# Mutating a nanobody against ribosomal protein bL21

A loop leucine, flanked along the chain by glutamates, gave this site its character: a hydrophobic side chain in acidic surroundings. The target was large ribosomal subunit protein bL21 from Agathobacter rectalis, and the binder was a nanobody. Every structure and binding effect described here came from computation, and none was measured.

Target sequence: MYAIIATGGKQYKVSEGDIITIEKLGVEAGEKVTFDQVLVVGGDDLKVGDPTVAGATVEASVVKEGRAKKVIVYKYKRKTGYHKKNGHRQAFTQVKIEKING

Starting nanobody: QVQLQESGGGLVQTGGSLRLSCKASGRTFGILIMAWSRQAPGKQREFVASILLRLGVSYYSGSVKGRFTVSRDNAKETVYLQMNDLKPEDSAVYYCAAAYIQNPKAPDGEYAYWGRGTQVTVSS

A model of the two together, with the target as the first chain:
Amino acid sequence: MYAIIATGGKQYKVSEGDIITIEKLGVEAGEKVTFDQVLVVGGDDLKVGDPTVAGATVEASVVKEGRAKKVIVYKYKRKTGYHKKNGHRQAFTQVKIEKING
Amino acid sequence: QVQLQESGGGLVQTGGSLRLSCKASGRTFGILIMAWSRQAPGKQREFVASILLRLGVSYYSGSVKGRFTVSRDNAKETVYLQMNDLKPEDSAVYYCAAAYIQNPKAPDGEYAYWGRGTQVTVSS
């Protein structure tokens, strides 16, 4: 059995035991969270939402949170050097899919 | 600037169910999280559940997990709390709260808006 969930403007095809990386939630590792935007539940029977499958949820546990590696952009000039360091990092949460409630 | 109005409270027997609603009105743009807290007489207000409105992700206190479900209808600007298998210790005034920050474990002081509360009483 699998589900397609939507969160943060992205869709994820998931099965129990999968680990996915999503937008940062602000929870600690080991905490449990529930996704309520289930677009499809697939397997033996197919359920397609309009736009979501009524009553379907996906339960997950937080594996870790963090920020992606910093991307640093330098502008170099032969005489003056550079003025600005671009250092933004994409915050993320990694979760393990524990249960699909279809 | 934002008003939160809870409804759906009442008297119910142990093992029963209730569904609370919280309608947000006013300048609701930019609210990232809504939550339910509750306060029993003589006790501090305690977290019940929260939902990240854009992400559709919910978080529950241990005492209600598996019995309560928070959900939302963004088109109606409404959040719900479905309470099943109610126990006398669930009796409290239930408050809705909203914030511009995205922290599902945010303490009460980080919520910008609170409703007036709705009473839930669970009898034996």
């Amino acid at each position: 059995m699998y589900a397609i969930i939507a969160t943060g403007g992205k869709q994820y095809k998931v099965s129990e035991g999968d680990i996915i990386t999503i937008e940062k939630l602000g929870v600690e590792a080991g905490e449990k969270v529930t996704f309520d935007q289930v677009l499809v539940v697939g397997g033996d029977d197919l359920k397609v939402g309009d736009p979501t499958v009524a009553g379907a949820t996906v339960e997950a546990s937080v594996v870790k949170e963090g920020r992606a590696k910093k991307v640093i952009v330098y502008k170099y000039k032969r005489k003056t050097g550079y003025h600005k360091k671009n250092g933004h990092r994409q915050a993320f949460t990694q979760v393990k899919i524990e249960k699909i409630n279809g | 600037q934002v008003q939160l109005q809870e409804s759906g409270g009442g008297l119910v027997q142990t093992g029963g169910s209730l569904r609370l609603s919280c309608k947000a009105s006013g300048r609701t743009f930019g609210i990232l999280i809504m939550a339910w807290s509750r306060q029993a007489p003589g006790k501090q207000r305690e977290f019940v559940a929260s939902i990240l409105l854009r992400l559709g992700v919910s978080y529950y206190s241990g005492s209600v997990k598996g019995r309560f479900t928070v959900s939302r209808d963004n088109a109606k600007e409404t959040v719900y709390l479905q309470m099943n298998d109610l126990k006398p210790e669930d009796s409290a005034v239930y408050y809705c709260a909203a914030a511009y920050i995205q922290n599902p474990k945010a303490p009460d002081g980080e919520y910008a808006y609170w409703g007036r509360g709705t009473q839930v009483t669970v009898s034996s």

Residues were numbered sequentially along each chain, without an antibody scheme.

At the start, the binder's CDR2 loop made backbone hydrogen bonds with target Thr7, Thr34 and Asp36, while its Val57 rested against target Leu25, Val33 and Phe35. CDR3 lay along the target loop from Lys24 to Glu28. Binder Arg54, Arg72 and Lys105 paired with the surrounding acids. Each design was built from the best design so far and compared with it.

## Methionine in place of Val57

This CDR2 mutation gave a poorer predicted binder and was dropped. Valine had nestled against target Leu25, Val33 and Phe35, whereas the mutant could not be placed reliably. That hydrophobic patch may suit a short, branched side chain better than a long, flexible one.

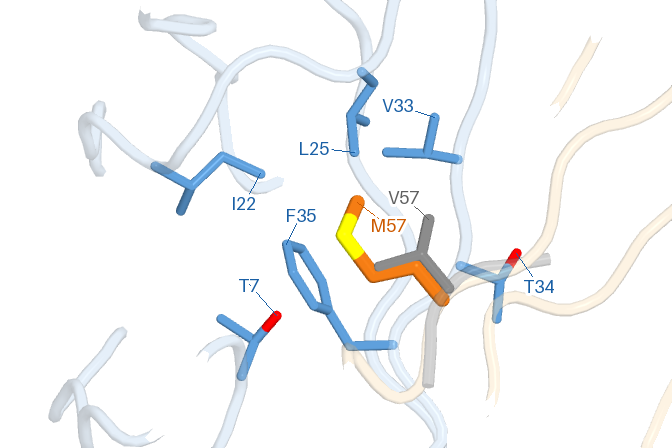
Methionine (orange) in place of Val57 (gray), with target residues including Leu25, Val33 and Phe35 in blue. These views use one predicted model apiece and draw its polar contacts as dashes; the text follows the consensus of the predictions, so the two can differ.

## Glutamate in place of Leu32, arginine in place of Pro107

The pair was expected to enhance affinity and was carried forward. Neither position, in CDR1 and CDR3 respectively, touched the target consistently before or after, and binder Ser58 lost a hydrogen bond to the backbone of target Thr34. The contacts did not explain the gain.

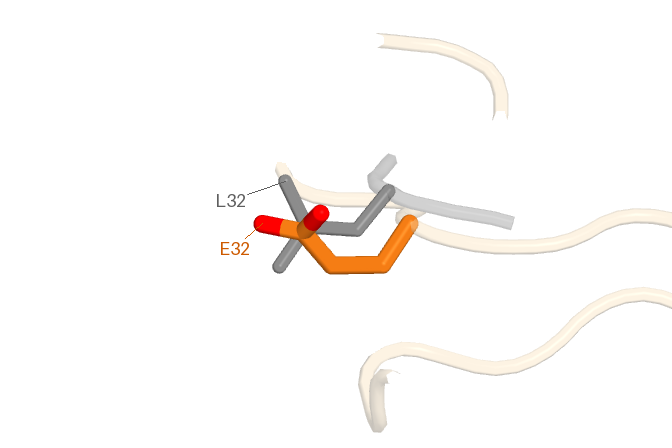
Glutamate in place of Leu32, with no target residue near enough to draw.

## Histidine in place of Leu55, arginine in place of Gly56, asparagine in place of Ser58, histidine in place of Pro104

By the model, this design was far less likely to bind, and it was discarded. The original CDR2 residues had made the backbone bonds to target Thr7, Asp36 and Thr34, while the proline lay against target Leu25, Gly26 and Val27. No dependable complex emerged afterward, and no single mutation could be blamed.

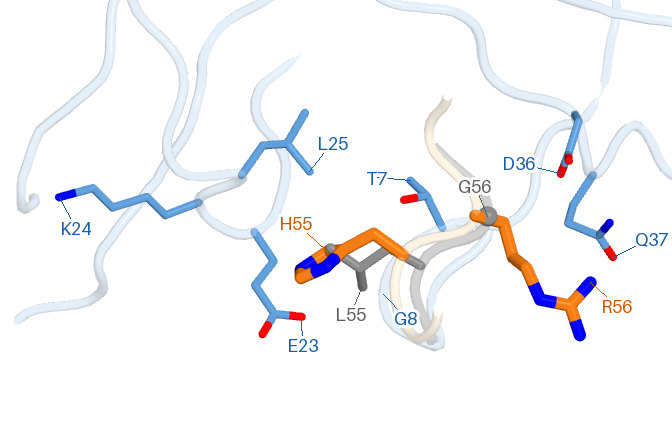
Histidine in place of Leu55 and arginine in place of Gly56, near target Thr7, Glu23 and Asp36.

## Alanine in place of Leu55, phenylalanine in place of Tyr59, tyrosine in place of Gln102, phenylalanine in place of Asn103

A much poorer predicted binder resulted, so none of these was kept. Binder Leu55 had leaned on target Glu23, Tyr59 had hydrogen-bonded to target Glu31, Gln102 had bonded to the backbone of target Lys24, and Asn103 had grazed target Gly26. The mutant's placement was uncertain. Shortening the leucine and removing polar groups could each have contributed.

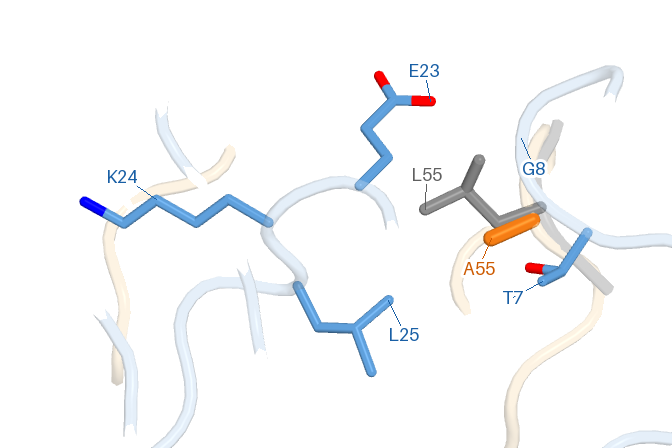
Alanine in place of Leu55, beside target Thr7, Gly8 and Glu23.

## Aspartate in place of Gly30

Predicted binding was essentially unchanged, and glycine stayed. Neither residue made lasting contact with the target, so the added CDR1 charge probably sat too far away to matter.

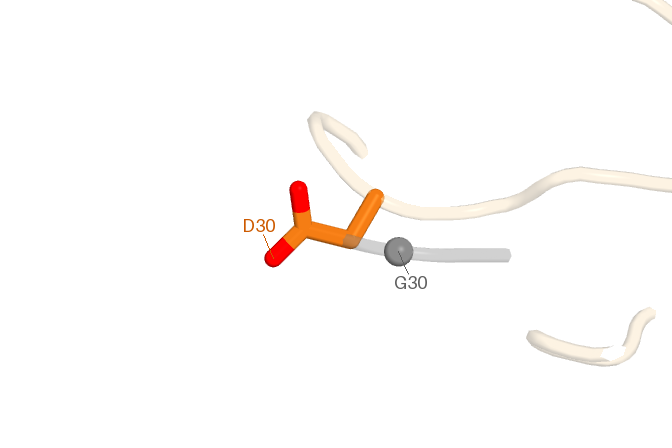
Aspartate in place of Gly30, with no target residue within drawing range.

## Tyrosine in place of Gln102

Alone, this CDR3 mutation was expected to reduce affinity, and it was set aside. Glutamine had hydrogen-bonded to the backbone of target Lys24; with tyrosine, the model found no convincing arrangement. A rigid ring probably could not reproduce the flexible amide's approach.

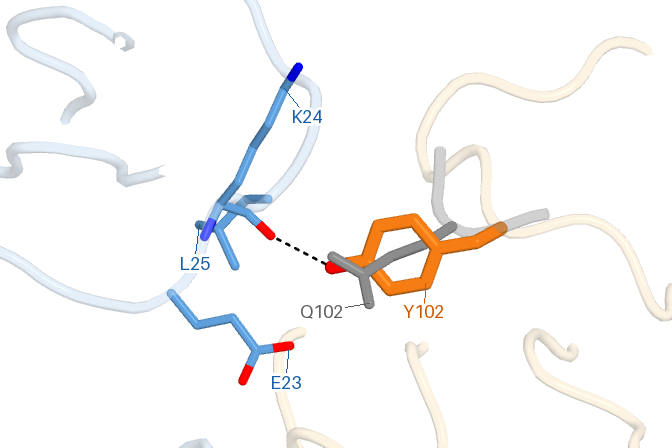
Tyrosine in place of Gln102, near target Glu23, Lys24 and Leu25.

## Lysine in place of Arg54, tyrosine in place of Leu55, aspartate in place of Gly56, arginine in place of Ser58

The model judged this CDR2 far less likely to bind, leaving the best design so far unchanged. The old residues had supplied a salt bridge to target Glu23 and backbone bonds to target Thr7, Asp36 and Thr34. The new design had no trustworthy placement. Aspartate beside target Asp36 might have been repelled, though its effect was not isolated.

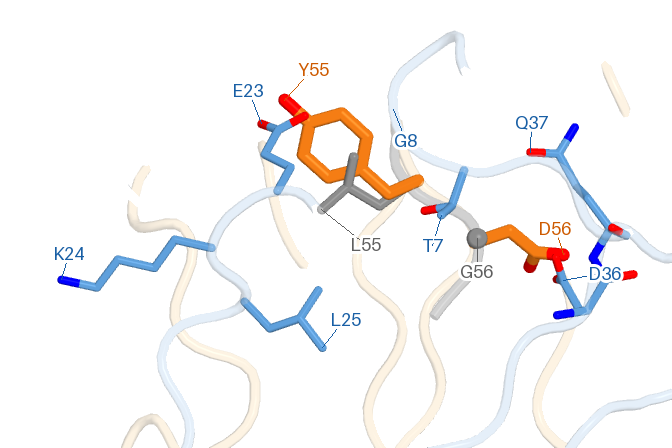
Tyrosine in place of Leu55 and aspartate in place of Gly56, laid onto the earlier pose near target Thr7, Glu23 and Asp36.

## Phenylalanine in place of Leu55

This mutation was expected to reduce affinity sharply and was rejected. Leucine had fitted against target Glu23 while making a backbone hydrogen bond to target Thr7. Phenylalanine left the complex unresolved, suggesting that hydrophobicity was insufficient without leucine's shape.

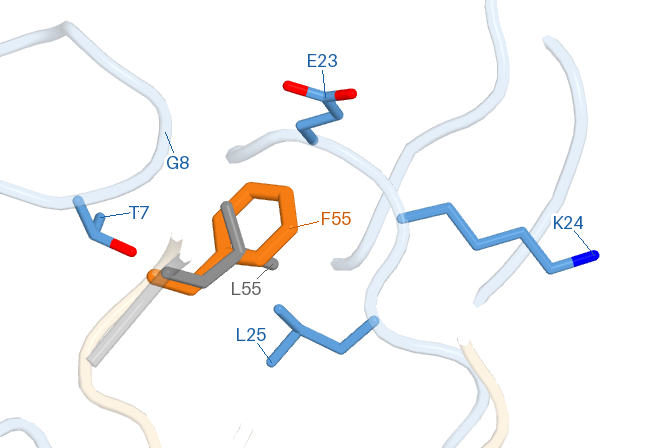
Phenylalanine in place of Leu55, beside target Thr7, Gly8 and Glu23.

## Alanine in place of Gly56

The design was about as likely to bind as before, by the model, and was not adopted. Alanine kept the backbone bond with target Asp36 and added contact with target Gln37, while binder Ser58 regained its lost bond to target Thr34. There appeared to be room for a side chain, although a methyl group brought no clear benefit.

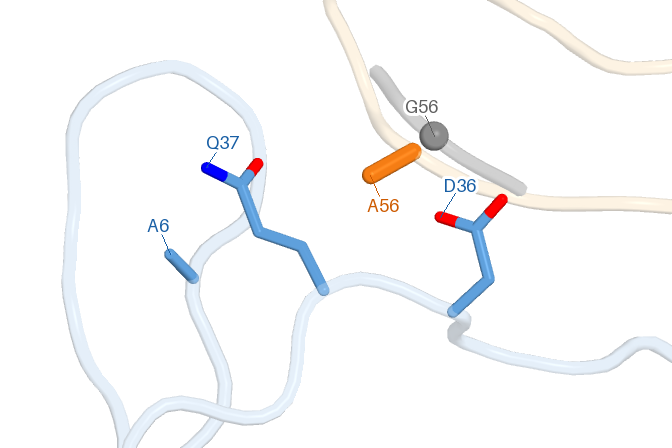
Alanine in place of Gly56, near target Ala6, Asp36 and Gln37.

## Proline in place of both Arg54 and Val57

These mutations made a far poorer predicted binder and went no further. Arginine had paired with target Glu23, and valine had covered target Leu25, Val33 and Phe35; no reliable interface replaced those contacts. Proline restricts the backbone and lacks an amide hydrogen, so it may also have distorted CDR2.

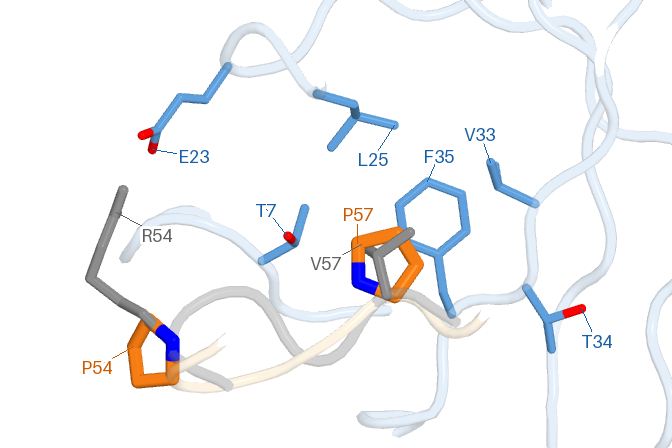
Proline in place of Arg54 and Val57, overlaid on the earlier pose with target Glu23, Leu25, Val33 and Phe35.

## Glutamate in place of Arg54

Binding became much less likely in the model, and arginine was retained. It had formed a salt bridge with target Glu23, whereas the mutant had no well-defined position on the target. Reversing the charge plausibly turned attraction into repulsion.

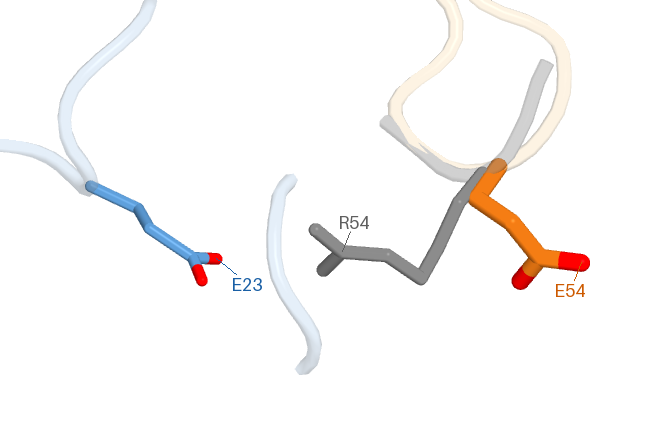
Glutamate in place of Arg54, beside target Glu23.

## Methionine in place of Leu52

This was a better predicted binder and became the best design so far. The CDR2 leucine had only brushed target Leu25, but methionine settled against it, although binder Leu55 lost its packing with target Glu23. Methionine's longer reach may have improved hydrophobic coverage in this design.

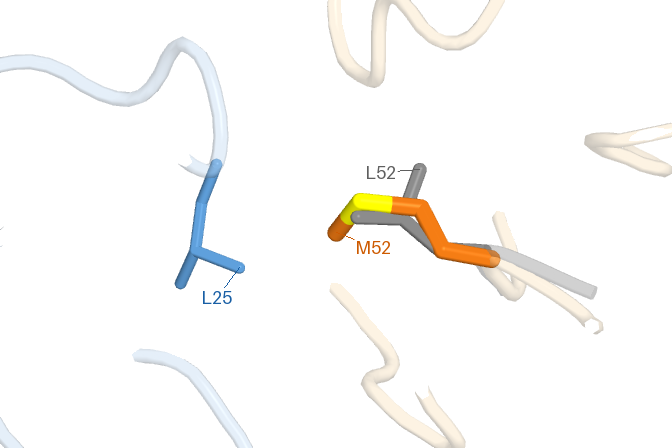
Methionine in place of Leu52, next to target Leu25.

## Serine in place of Lys105

Affinity was expected to fall, so lysine remained. From CDR3 it had formed salt bridges with target Glu28 and Glu31, while serine merely skimmed target Gly26. Binder Lys65 also lost contact with target Lys32, and binder Pro104 with target Leu25, although binder Leu55 returned to target Glu23. Lost charge pairing, looser packing or both could have been responsible.

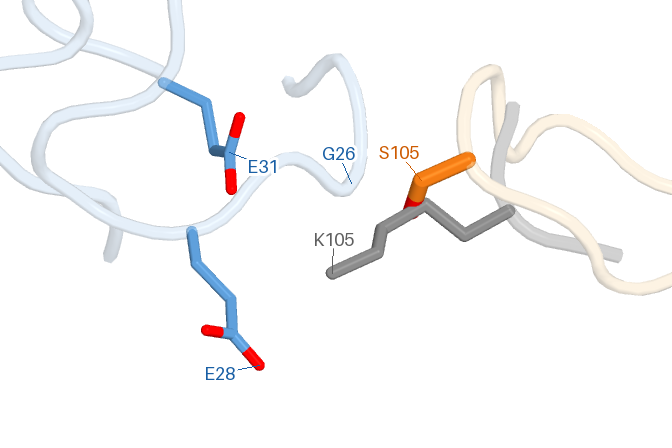
Serine in place of Lys105, near target Gly26, Glu28 and Glu31.

## Leucine in place of Pro104

This mutation was expected to enhance affinity greatly and was kept. Proline had rested on target Leu25, Gly26 and Val27. Leucine stayed against Val27 and formed a backbone-to-backbone hydrogen bond with Leu25, plausibly using the amide hydrogen that proline lacks.

Its neighbors gained too: binder Gln102 hydrogen-bonded to target Glu23, and binder Lys105 touched target Val27. Binder Leu55 also recovered its packing against target Glu23. CDR3 seemed to have seated more closely along the target loop.

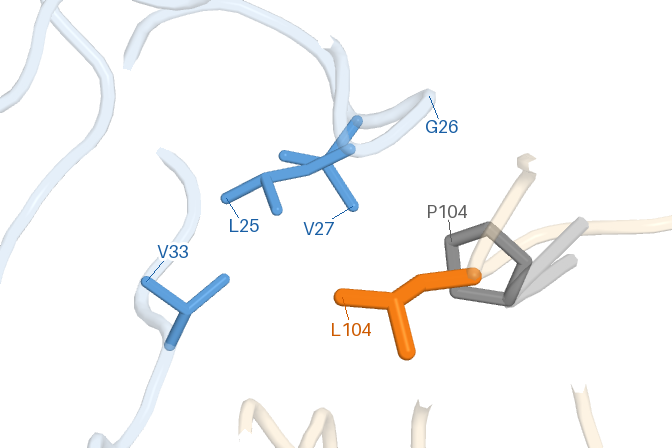
Leucine in place of Pro104, with target Leu25, Gly26, Val27 and Val33.

## Aspartate in place of Gly30, in the Leu104 background

The mutation made no appreciable difference to predicted binding and was left out. As before, neither glycine nor aspartate engaged the target steadily from this CDR1 position.

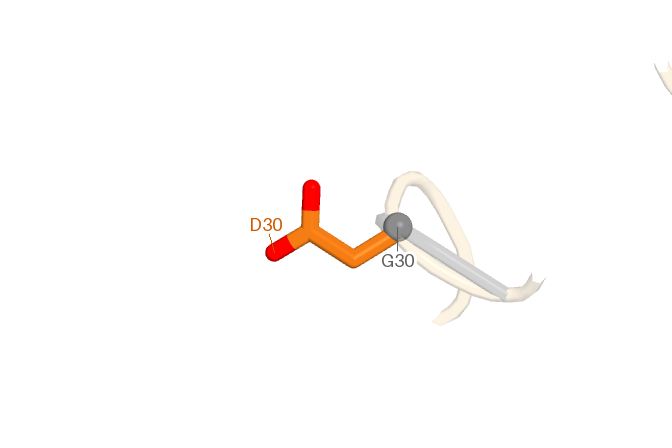
Aspartate in place of Gly30, with no target residue close enough to show.

## Leucine in place of Met52, tyrosine in place of Gly56, serine in place of Asn103, proline in place of Arg107

Together these made the nanobody more likely to bind, by the model, and all were carried forward. Tyrosine preserved the backbone bond to target Asp36 and lay against Asp36 and Gln37. Serine replaced asparagine's packing against target Gly26 with a hydrogen bond to its backbone, and binder Lys105 gained a backbone bond to the same glycine.

The other mutations restored starting residues: binder Leu52 now reached target Leu25 as methionine had, and position 107 still made no stable contact. Binder Arg72 lost its salt bridge to target Asp36, and binder Lys105 its packing against target Glu31. The new contacts may have outweighed these losses, but no mutation could be credited individually.

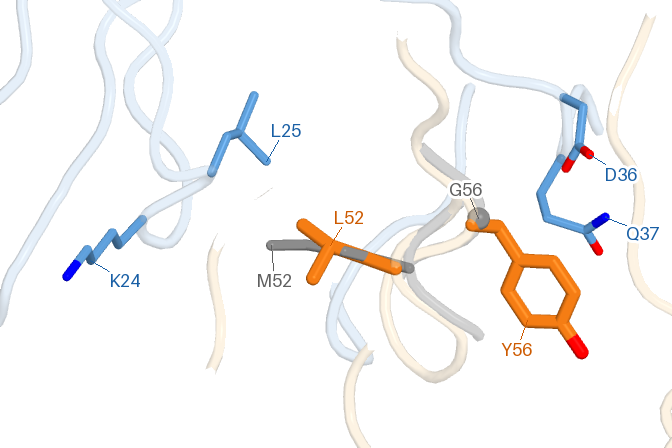
Tyrosine in place of Gly56 and leucine in place of Met52, near target Leu25, Asp36 and Gln37.

## Leucine in place of Lys105

Predicted binding held roughly level, and the mutation was not retained. Lysine's salt bridges to target Glu28 and Glu31 disappeared, along with its backbone bond to target Gly26. Leucine only grazed target Gly26 and Val27, but binder Leu104 gained packing against target Leu25 and Val33. That may have compensated, whereas the serine design, in an earlier background, had lost neighboring packing.

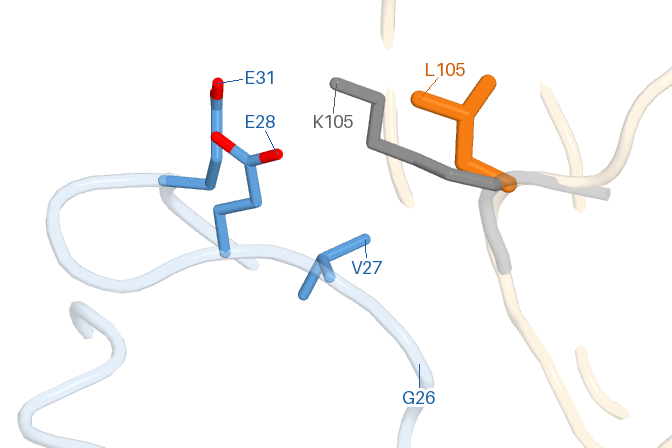
Leucine in place of Lys105, near target Gly26, Val27, Glu28 and Glu31.

## The final design and the target's preferences

The best design overall carried glutamate in place of Leu32, tyrosine in place of Gly56, serine in place of Asn103 and leucine in place of Pro104. It was a far better predicted binder than the start, with a confidently modelled interface.

Final nanobody: QVQLQESGGGLVQTGGSLRLSCKASGRTFGIEIMAWSRQAPGKQREFVASILLRLYVSYYSGSVKGRFTVSRDNAKETVYLQMNDLKPEDSAVYYCAAAYIQSLKAPDGEYAYWGRGTQVTVSS

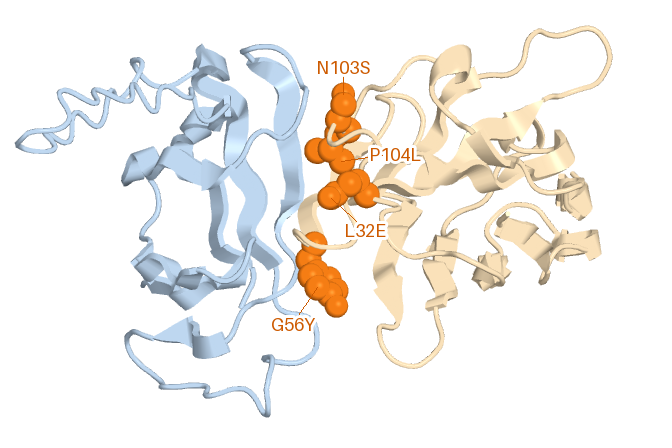
The final complex, with the target pale blue, the binder pale orange and side chains differing from the start as orange spheres.

The predictions favored a binder that hydrogen-bonded to the target's backbone through both CDR2 and CDR3 while surrounding target Leu25 with aliphatic side chains. In CDR2, they favored Arg54 opposite target Glu23, leucine at 55, compact valine at 57, and leucine or methionine at 52. Position 56 accepted alanine or, alongside other mutations, tyrosine. Binder Ser58 and Tyr59 bonded to target Thr34 and Glu31 but were never mutated alone.

In CDR3, the clearest preference was leucine over proline at 104, accompanied by hydrogen-bonding Gln102 and Ser103. Position 105 accepted lysine or leucine, so its salt bridges appeared replaceable. The predictions argued against glutamate at 54, phenylalanine at 55, methionine at 57, tyrosine at 102, serine at 105, and paired prolines at 54 and 57.